# Reshaping a nanobody against a bacterial OB-fold protein

The target is an OB-fold domain-containing protein from Bacteriovoracales bacteria, and the sequence used here may cover just one domain of it.

Target sequence: MNKLFLTTLIFILTSCGSSKTFLGQKQGSVYSSTILKRNPSDGAEVALKARIHKKLKNNYYLVQDQEGMILVRIPEKLFGLDTDYNYQTLFLLKGETDNESKHFYVEIEELEVIKP

The binder is a nanobody of 126 residues. Both chains are numbered sequentially, with no antibody numbering scheme.

Starting nanobody: QVQLVESGGGLVQAGDSLRLSCAASGRTSSIYAVAWFRQAPGKEREFVAAISWSGGSTYYADSVRGRFTISKDNAKNTVNLRMNSLKSEDTAIYYCAAMLDDVGIGSDLERIADYWGQGTQVTVSS

Folding the sequences together gives this model.
């Protein structure tokens, strides 16, 4: 119990120190893939911690956390030219839920590599 | 790799029934689900029905619910679509597709699909 809360707090503090640009500050809650899929909302600001499992067409990705997989879209520009990642890289993915066509996914607006 | 071959299409009258089959071969143990899609002339391809490979869970588009039944023959690695009470609006090329990843029913299965069959024409005359 305490290990999970301490780990979550450490990640939050680490994330806060990494960004210099705030265009339309958005604060999303961090959710698991399971919770997002069970409550497929439209237009909610969310975050999840996940690894990239597979790249799909048109900048869609399957991402995986400890609970399962979820579909996201990551615009190419969000990967900086210096972003070095692999299938083991853990990301904090922030974006907006899309369920307008009942094909749920998260449109990613920001990503950040989470260091151990 | 997975190969998918559709069969059973043809010309039928409105009100008739038709059975499509999707035979899977190759590394079929890697399949999570199979889905049927259809594309009418001048329209976007649309989801019809899906079945999980191991559990047999099914999901249907609203336009076909109650008329179409998707099922899997485990011995033959074949997914069938039985189409009852056919309407002219059901005229389309029908495609089967295989998904290798478990992303859940609410996801965009067309975007996730890893393998596609060649399609089989269904024409429903009035």
């Amino acid at each position: 119990m305490n290990k999970l809360f301490l780990t979550t707090l450490i990640f939050i503090l680490t994330s806060c120190g990494s960004s210099k640009t705030f265009l339309g500050q958005k604060q999303g809650s961090v959710y698991s893939s399971t919770i997002l899929k069970r409550n497929p909302s439209d237009g909610a600001e969310v975050a999840l911690k996940a690894r990239i499992h597979k790249k799909l067409k048109n900048n869609y990705y399957l991402v995986q956390d400890q609970e399962g997989m979820i579909l996201v879209r990551i615009p190419e520009k969000l990967f900086g030219l210096d972003t070095d990642y692999n299938y083991q890289t853990l990301f904090l993915l922030k974006g907006e839920t899309d369920n307008e066509s009942k094909h749920f996914y998260v449109e990613i607006e920001e990503l950040e590599v989470i260091k151990p | 790799q997975v190969q998918l071959v559709e069969s059973g299409g043809g010309l039928v009258q409105a009100g008739d029934s038709l059975r499509l089959s999707c035979a899977a071969s190759g590394r079929t143990s890697s399949i999570y689900a199979v889905a049927w899609f259809r594309q009418a002339p001048g329209k976007e391809r649309e989801f019809v029905a899906a079945i999980s490979w191991s559990g047999g869970s099914t999901y249907y588009a609203d336009s076909v619910r109650g008329r179409f039944t998707i099922s899997k023959d485990n011995a033959k690695n074949t997914v069938n679509l039985r189409m009852n009470s056919l309407k002219s609006e059901d005229t389309a090329i029908y495609y089967c597709a295989a998904m290798l990843d478990d992303v859940g029913i609410g996801s965009d299965l067309e975007r996730i699909a890893d393998y596609w069959g060649q399609g089989t024409q269904v024409t429903v005359s009035s």

The site lies mainly on the target's strands, which supply H53, K54, L56, Y60, L62, M69, I70 and L71. A helix adds K37, and a loop adds K102, H103 and F104. The starting nanobody meets this surface with its third binding loop, CDR3, where all substitutions fall unless noted.

Every structure and binding effect described here is computed, and none has been measured. Each variant is built on the best design so far and compared with it.

## 1. V to E at position 103

The binder's V103 packs against the target's L62 and M69. Should it become E, recognition of the target is predicted to deteriorate sharply.

No reliable binding pose emerges. In this version of the loop, a charge may be hard to accommodate where valine covers nonpolar side chains. The starting design stays.

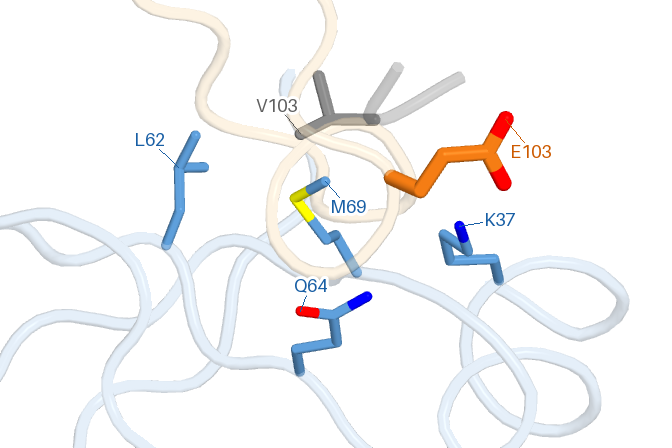
V to E at position 103 is overlaid on the earlier pose near target K37, L62, Q64 and M69, with the old side chain gray, the new one orange and the target's residues blue. Each close-up shows one of several predicted models, with close polar atoms joined by dashes; the text goes by what most predictions agree on, which may be fewer bonds.

## 2. D to W at position 101 and S to L at position 107

The binder's D101 hydrogen-bonds to target H53, forms a salt bridge with K54 and packs against L62 and M69. Its S107 only grazes target H103. Consider replacing both, a change predicted to worsen binding greatly.

The variant cannot be placed on the target with confidence. Tryptophan gives up the charge that pairs with K54, a plausible cost, although the leucine could also be responsible. Neither is kept.

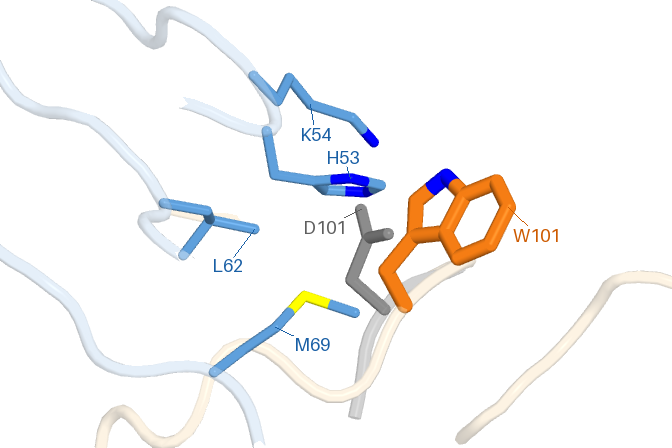
D to W at position 101 is overlaid on the earlier pose beside target H53, K54, L62 and M69.

## 3. G to Y at position 106 and R to K at position 111

The binder's G106 brushes the target loop at K102, H103 and F104, while its R111 lies against target Y60. With both substitutions, the modelled grip loosens markedly.

The pose becomes uncertain. Lysine keeps the charge but lacks arginine's flat end, which suits an aromatic neighbor, and tyrosine adds bulk where there was no side chain. Their effects cannot be separated here, and both are dropped.

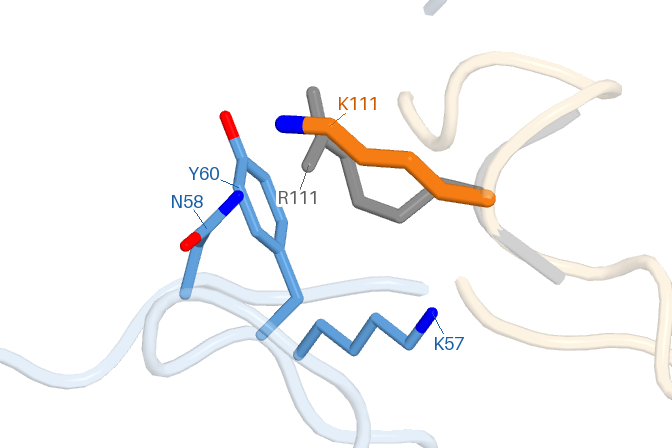
R to K at position 111 is overlaid on the earlier pose near target K57, N58 and Y60.

## 4. I to D at position 112

The binder's I112 rests on target L62. The D variant is predicted to bind far less avidly than the best design so far.

It finds no convincing pose. Aspartate is shorter and costly to strip of water, so it probably makes a poor partner for leucine. I112 stays.

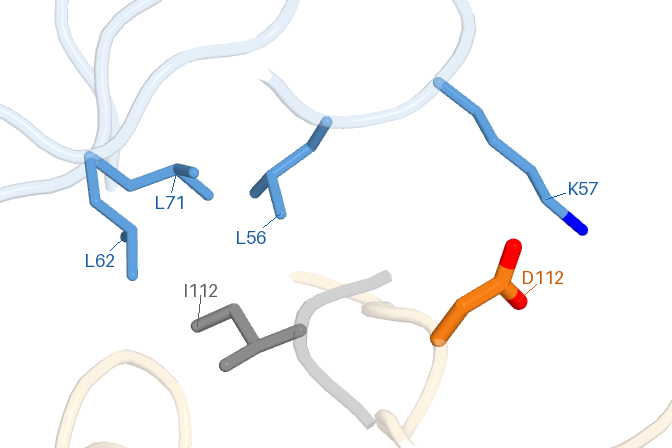
I to D at position 112 is overlaid on the earlier pose among target L56, K57, L62 and L71.

## 5. D to R at position 108

The binder's D108 packs against target H103. Should R take its place, predicted recognition falls off steeply.

No dependable complex forms in the model. A long, positive side chain may fit badly beside a target loop that already carries K102. The substitution is discarded.

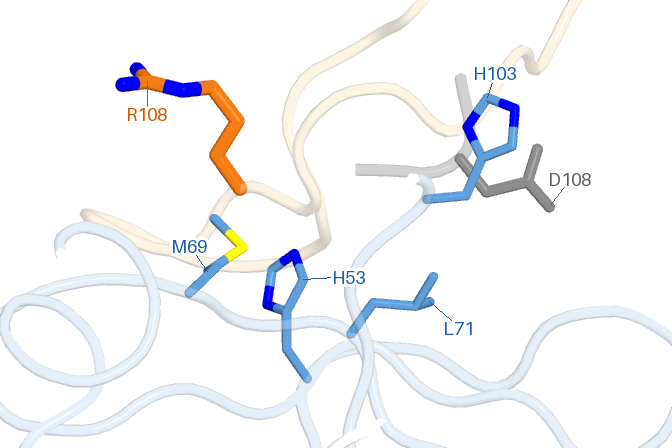
D to R at position 108 is overlaid on the earlier pose near target H53, M69, L71 and H103.

## 6. S to A at position 107

The binder's S107 makes only glancing contact with target H103. Consider trimming it to A, which is predicted to improve binding.

Alanine touches H103 just as lightly, so its contacts do not explain the gain. A small change in the loop's preferred shape is one possibility. This variant becomes the best design so far.

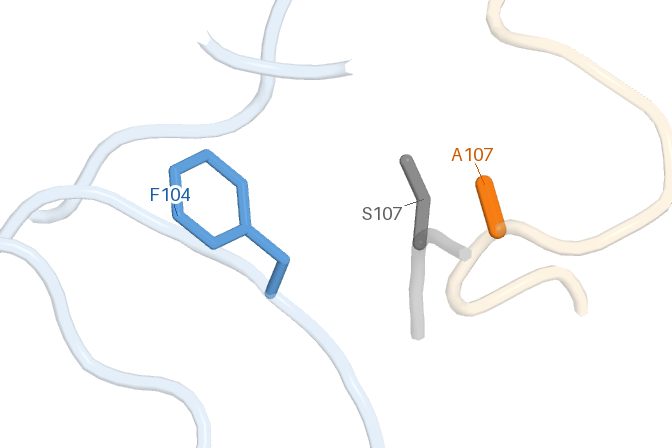
S to A at position 107 is shown with target F104.

## 7. V to E at position 103, D to N at position 108 and R to I at position 111

The binder's V103 packs against target L62 and M69, and its D108 against target H103. In the current design, its R111 lies on target L56, Y60 and L71. With all three replaced, the predicted grip tightens.

E103 packs against target L62 and I70, hydrogen-bonds to the backbone of L71 and makes a backbone hydrogen bond with K37. N108 rests on L71 and hydrogen-bonds to the backbone of F104, while I111 covers Y60, L71 and H103. Elsewhere, the binder's I105 now meets target K37 and F104, and its R45 gains a backbone hydrogen bond with target K102.

The same glutamate fared badly in variant 1. Its new neighbors may let the loop settle where the charge finds hydrogen-bonding partners, but no single substitution can claim the gain. All three are carried forward.

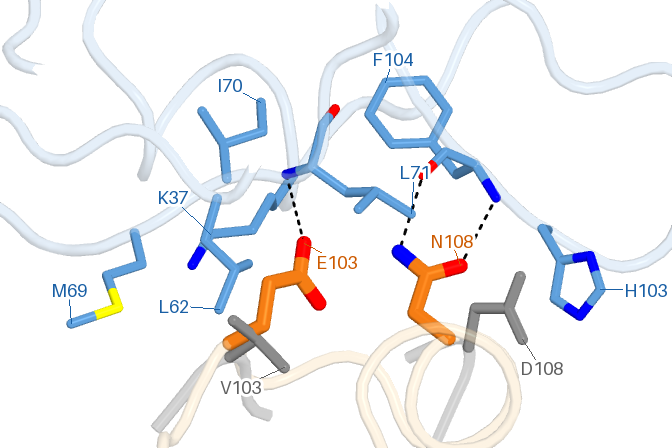
V to E at position 103 and D to N at position 108 are shown with target K37, L62, M69, I70, L71, H103 and F104.

## 8. L to I at position 100 and A to Y at position 107

The binder's L100 scarcely reaches target K54, and its A107 now makes a backbone hydrogen bond with target H103. This variant is expected to bind much less avidly than the best design so far.

Its placement on the target is unreliable. Tyrosine may be too large so close to the target loop, echoing the leucine in variant 2, but neither was tried alone. Both substitutions are set aside.

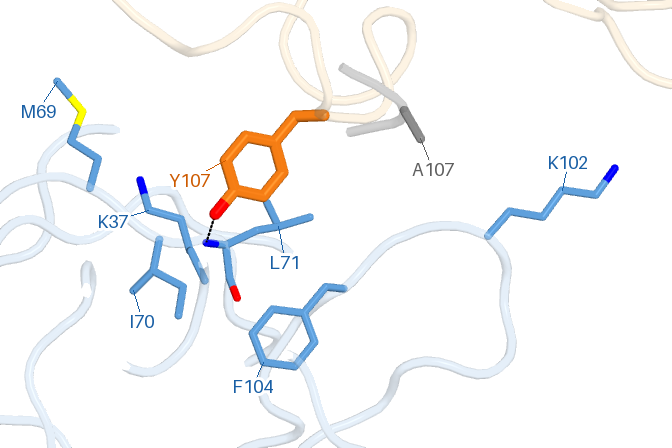
A to Y at position 107 is shown with target K37, M69, I70, L71, K102 and F104.

## 9. E to V at position 103 and A to G at position 107

The binder's E103 hydrogen-bonds with target K37 and L71 and packs against L62 and I70. Its A107 has the backbone hydrogen bond with target H103. Should both be changed, recognition is predicted to deteriorate severely.

V103 retains only L62, and G107 merely skims target K102 and H103. The binder's I105 also loses K37 and F104, and its N108 stops packing on L71. Valine has no polar side chain and glycine adds flexibility, so either could unsettle the loop. E103 and A107 remain.

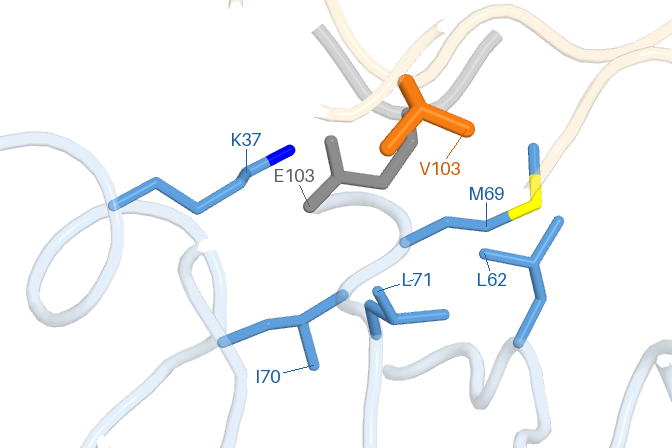
E to V at position 103 is shown with target K37, L62, M69, I70 and L71.

## 10. G to S at position 55

The binder's G55, in CDR2, has no lasting contact with the target. Consider S here, which leaves predicted binding about where it was.

Serine makes no steady contact either, which probably accounts for the lack of effect. It is not adopted.

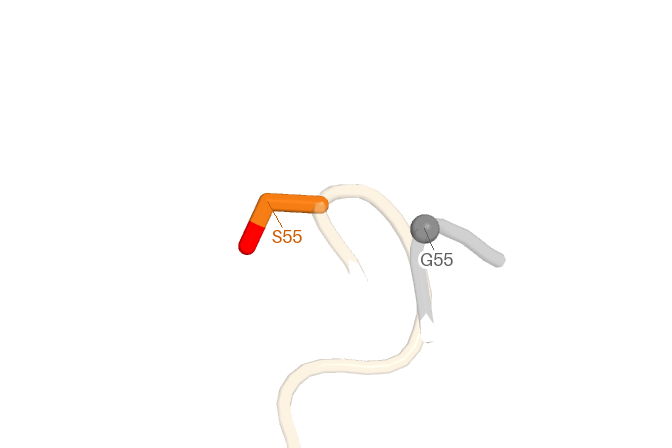
G to S at position 55 is shown with no target residue near enough to draw.

## 11. I to L at position 112

The binder's I112 still rests on target L62. With L in its place, the computed grip loosens considerably.

Leucine keeps that contact, but the binder's E103 loses its hydrogen bond to the L71 backbone, and I105 comes away from target K37 and F104. Together with variant 4, this suggests that nonpolar character is not enough: isoleucine's branching may help position the rest of the loop. I112 is retained.

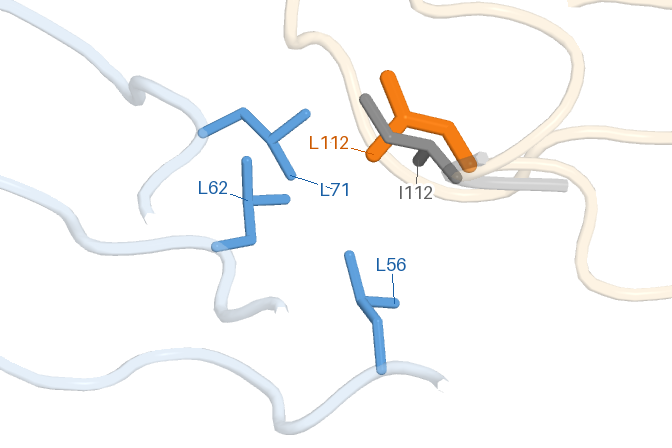
I to L at position 112 is shown with target L56, L62 and L71.

## 12. N to M at position 108, I to Y at position 111 and D to E at position 114

The binder's N108 packs on target L71 and hydrogen-bonds to the F104 backbone. Its I111 covers target Y60, L71 and H103, and its D114 forms a salt bridge with K54. The triple variant is predicted to bind far less avidly than the best design so far.

No trustworthy pose results. All three replacements are larger, and methionine lacks asparagine's hydrogen-bonding amide, so crowding or a lost bond could be the cause. None is kept.

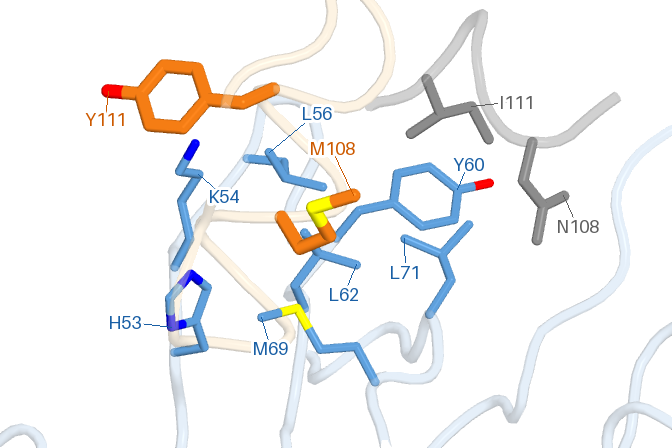
N to M at position 108 and I to Y at position 111 are overlaid on the earlier pose near target H53, K54, L56, Y60, L62, M69 and L71.

## 13. G to Y at position 106

In the current design, the binder's G106 has no steady contact with the target. Should it become Y, recognition is predicted to improve.

Tyrosine makes no steady contact either, so any benefit is presumably indirect, perhaps a stiffer loop. Variant 3 included the same substitution, but alongside K111 and in the starting loop, and either difference could explain the contrast. Y106 is carried forward.

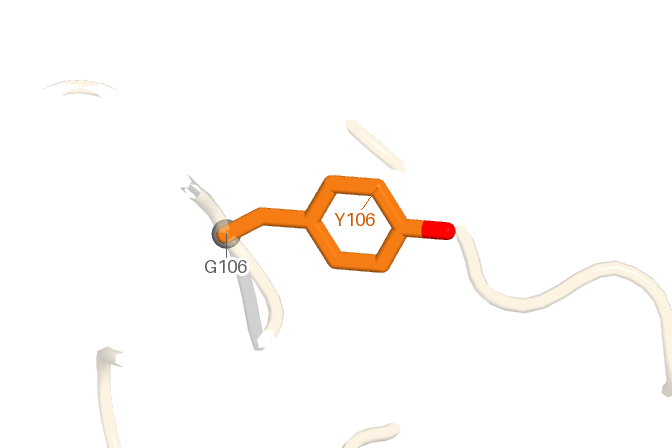
G to Y at position 106 is shown with no target residue within drawing distance.

## 14. S to R at position 52 and I to P at position 105

The binder's S52, in CDR2, makes no regular target contact, while its I105 packs against target K37 and F104. Consider this pair of substitutions, which is expected to worsen binding substantially.

R52 does not engage the target, and P105 keeps K37 but loses F104. The lost packing is a likely cause, though this variant cannot exclude a role for arginine. Both are dropped.

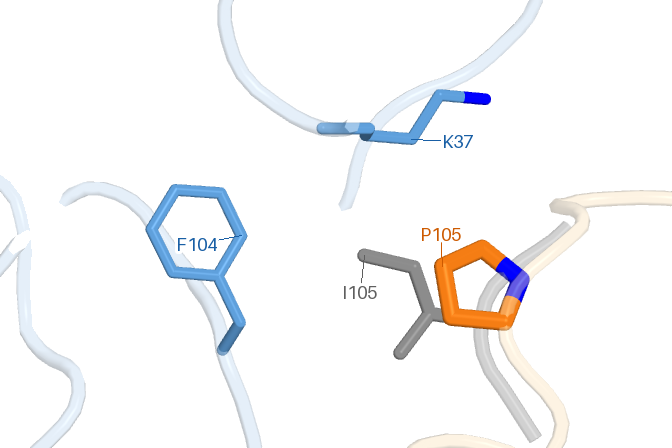
I to P at position 105 is shown with target K37 and F104.

## 15. I to P at position 105

Here only the binder's I105, lying against target K37 and F104, is replaced. The predicted grip loosens greatly.

P105 holds no steady contact, and the binder's E103 slips off target I70, although N108 gains packing against target H103. Proline alone is thus enough to cause a large predicted loss, probably because it has less reach and constrains the backbone. I105 stays.

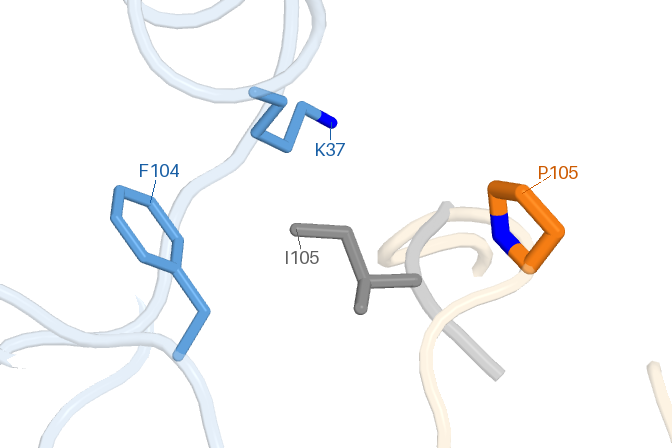
I to P at position 105, made alone, is shown beside target K37 and F104.

## 16. M to S at position 99 and A to S at position 107

The binder's M99 has no persistent target contact, and its A107 makes the backbone hydrogen bond with target H103. This variant is predicted to bind more avidly than the best design so far.

S99 stays clear of the target, while S107 hydrogen-bonds to the backbone of target K102. The binder's E110 now packs against and hydrogen-bonds to target H103, and I112 reaches L71. Alanine was favored over serine in variant 6, so the remodelled loop may have given the hydroxyl a partner, or the gain may come indirectly from position 99. Both are kept.

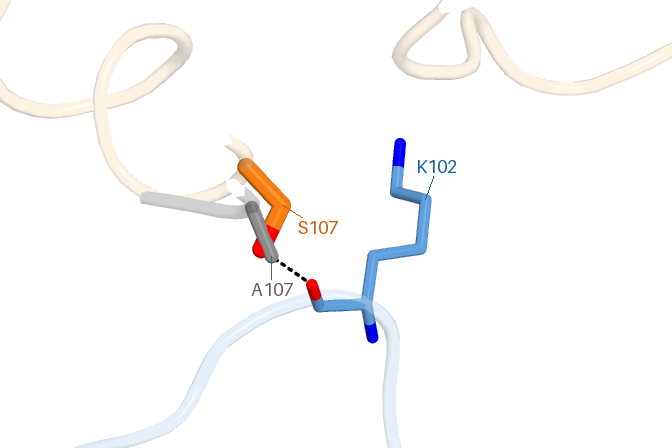
A to S at position 107 is shown with target K102.

## The resulting design

Variant 16 is the best overall, with a confidently modelled interface and far better predicted binding than the start. It carries S99, E103, Y106, N108 and I111, with position 107 back at its original serine.

Final nanobody: QVQLVESGGGLVQAGDSLRLSCAASGRTSSIYAVAWFRQAPGKEREFVAAISWSGGSTYYADSVRGRFTISKDNAKNTVNLRMNSLKSEDTAIYYCAASLDDEGIYSNLEIIADYWGQGTQVTVSS

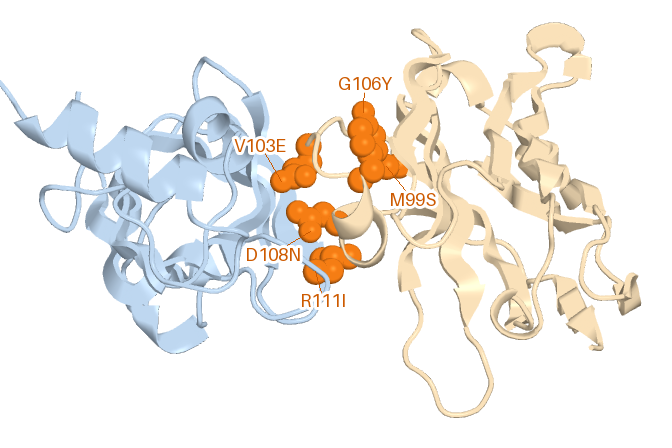
The final complex is shown with the target pale blue, the binder pale orange and the side chains that differ from the start as orange spheres.

## What this target wants from a binder

The predictions favor a CDR3 that covers the target's nonpolar strand residues and meets the nearby lysines with acidic side chains. The binder's I111 and I112 cover target Y60, L62 and L71, while I105 packs against K37 and F104. Its D101 and D114 pair with target K54, and both E110 and the framework residue E44 pair with target K102. The framework's R45 adds a backbone hydrogen bond to that same lysine.

Polar side chains appear to suit places where they can reach the target's backbone: binder E103 bonds to target L71, S107 to K102 and N108 to F104. These preferences depend on the surrounding loop, and the glutamate is favored only in combination with other substitutions. Tyrosine is preferred to glycine at binder position 106 in the remodelled loop, without any steady contact.

The predictions argue against proline at binder position 105, arginine at 108, and aspartate or even leucine at 112. Bulky residues at 101 and 107 are also suspect, although they were tried only alongside other substitutions.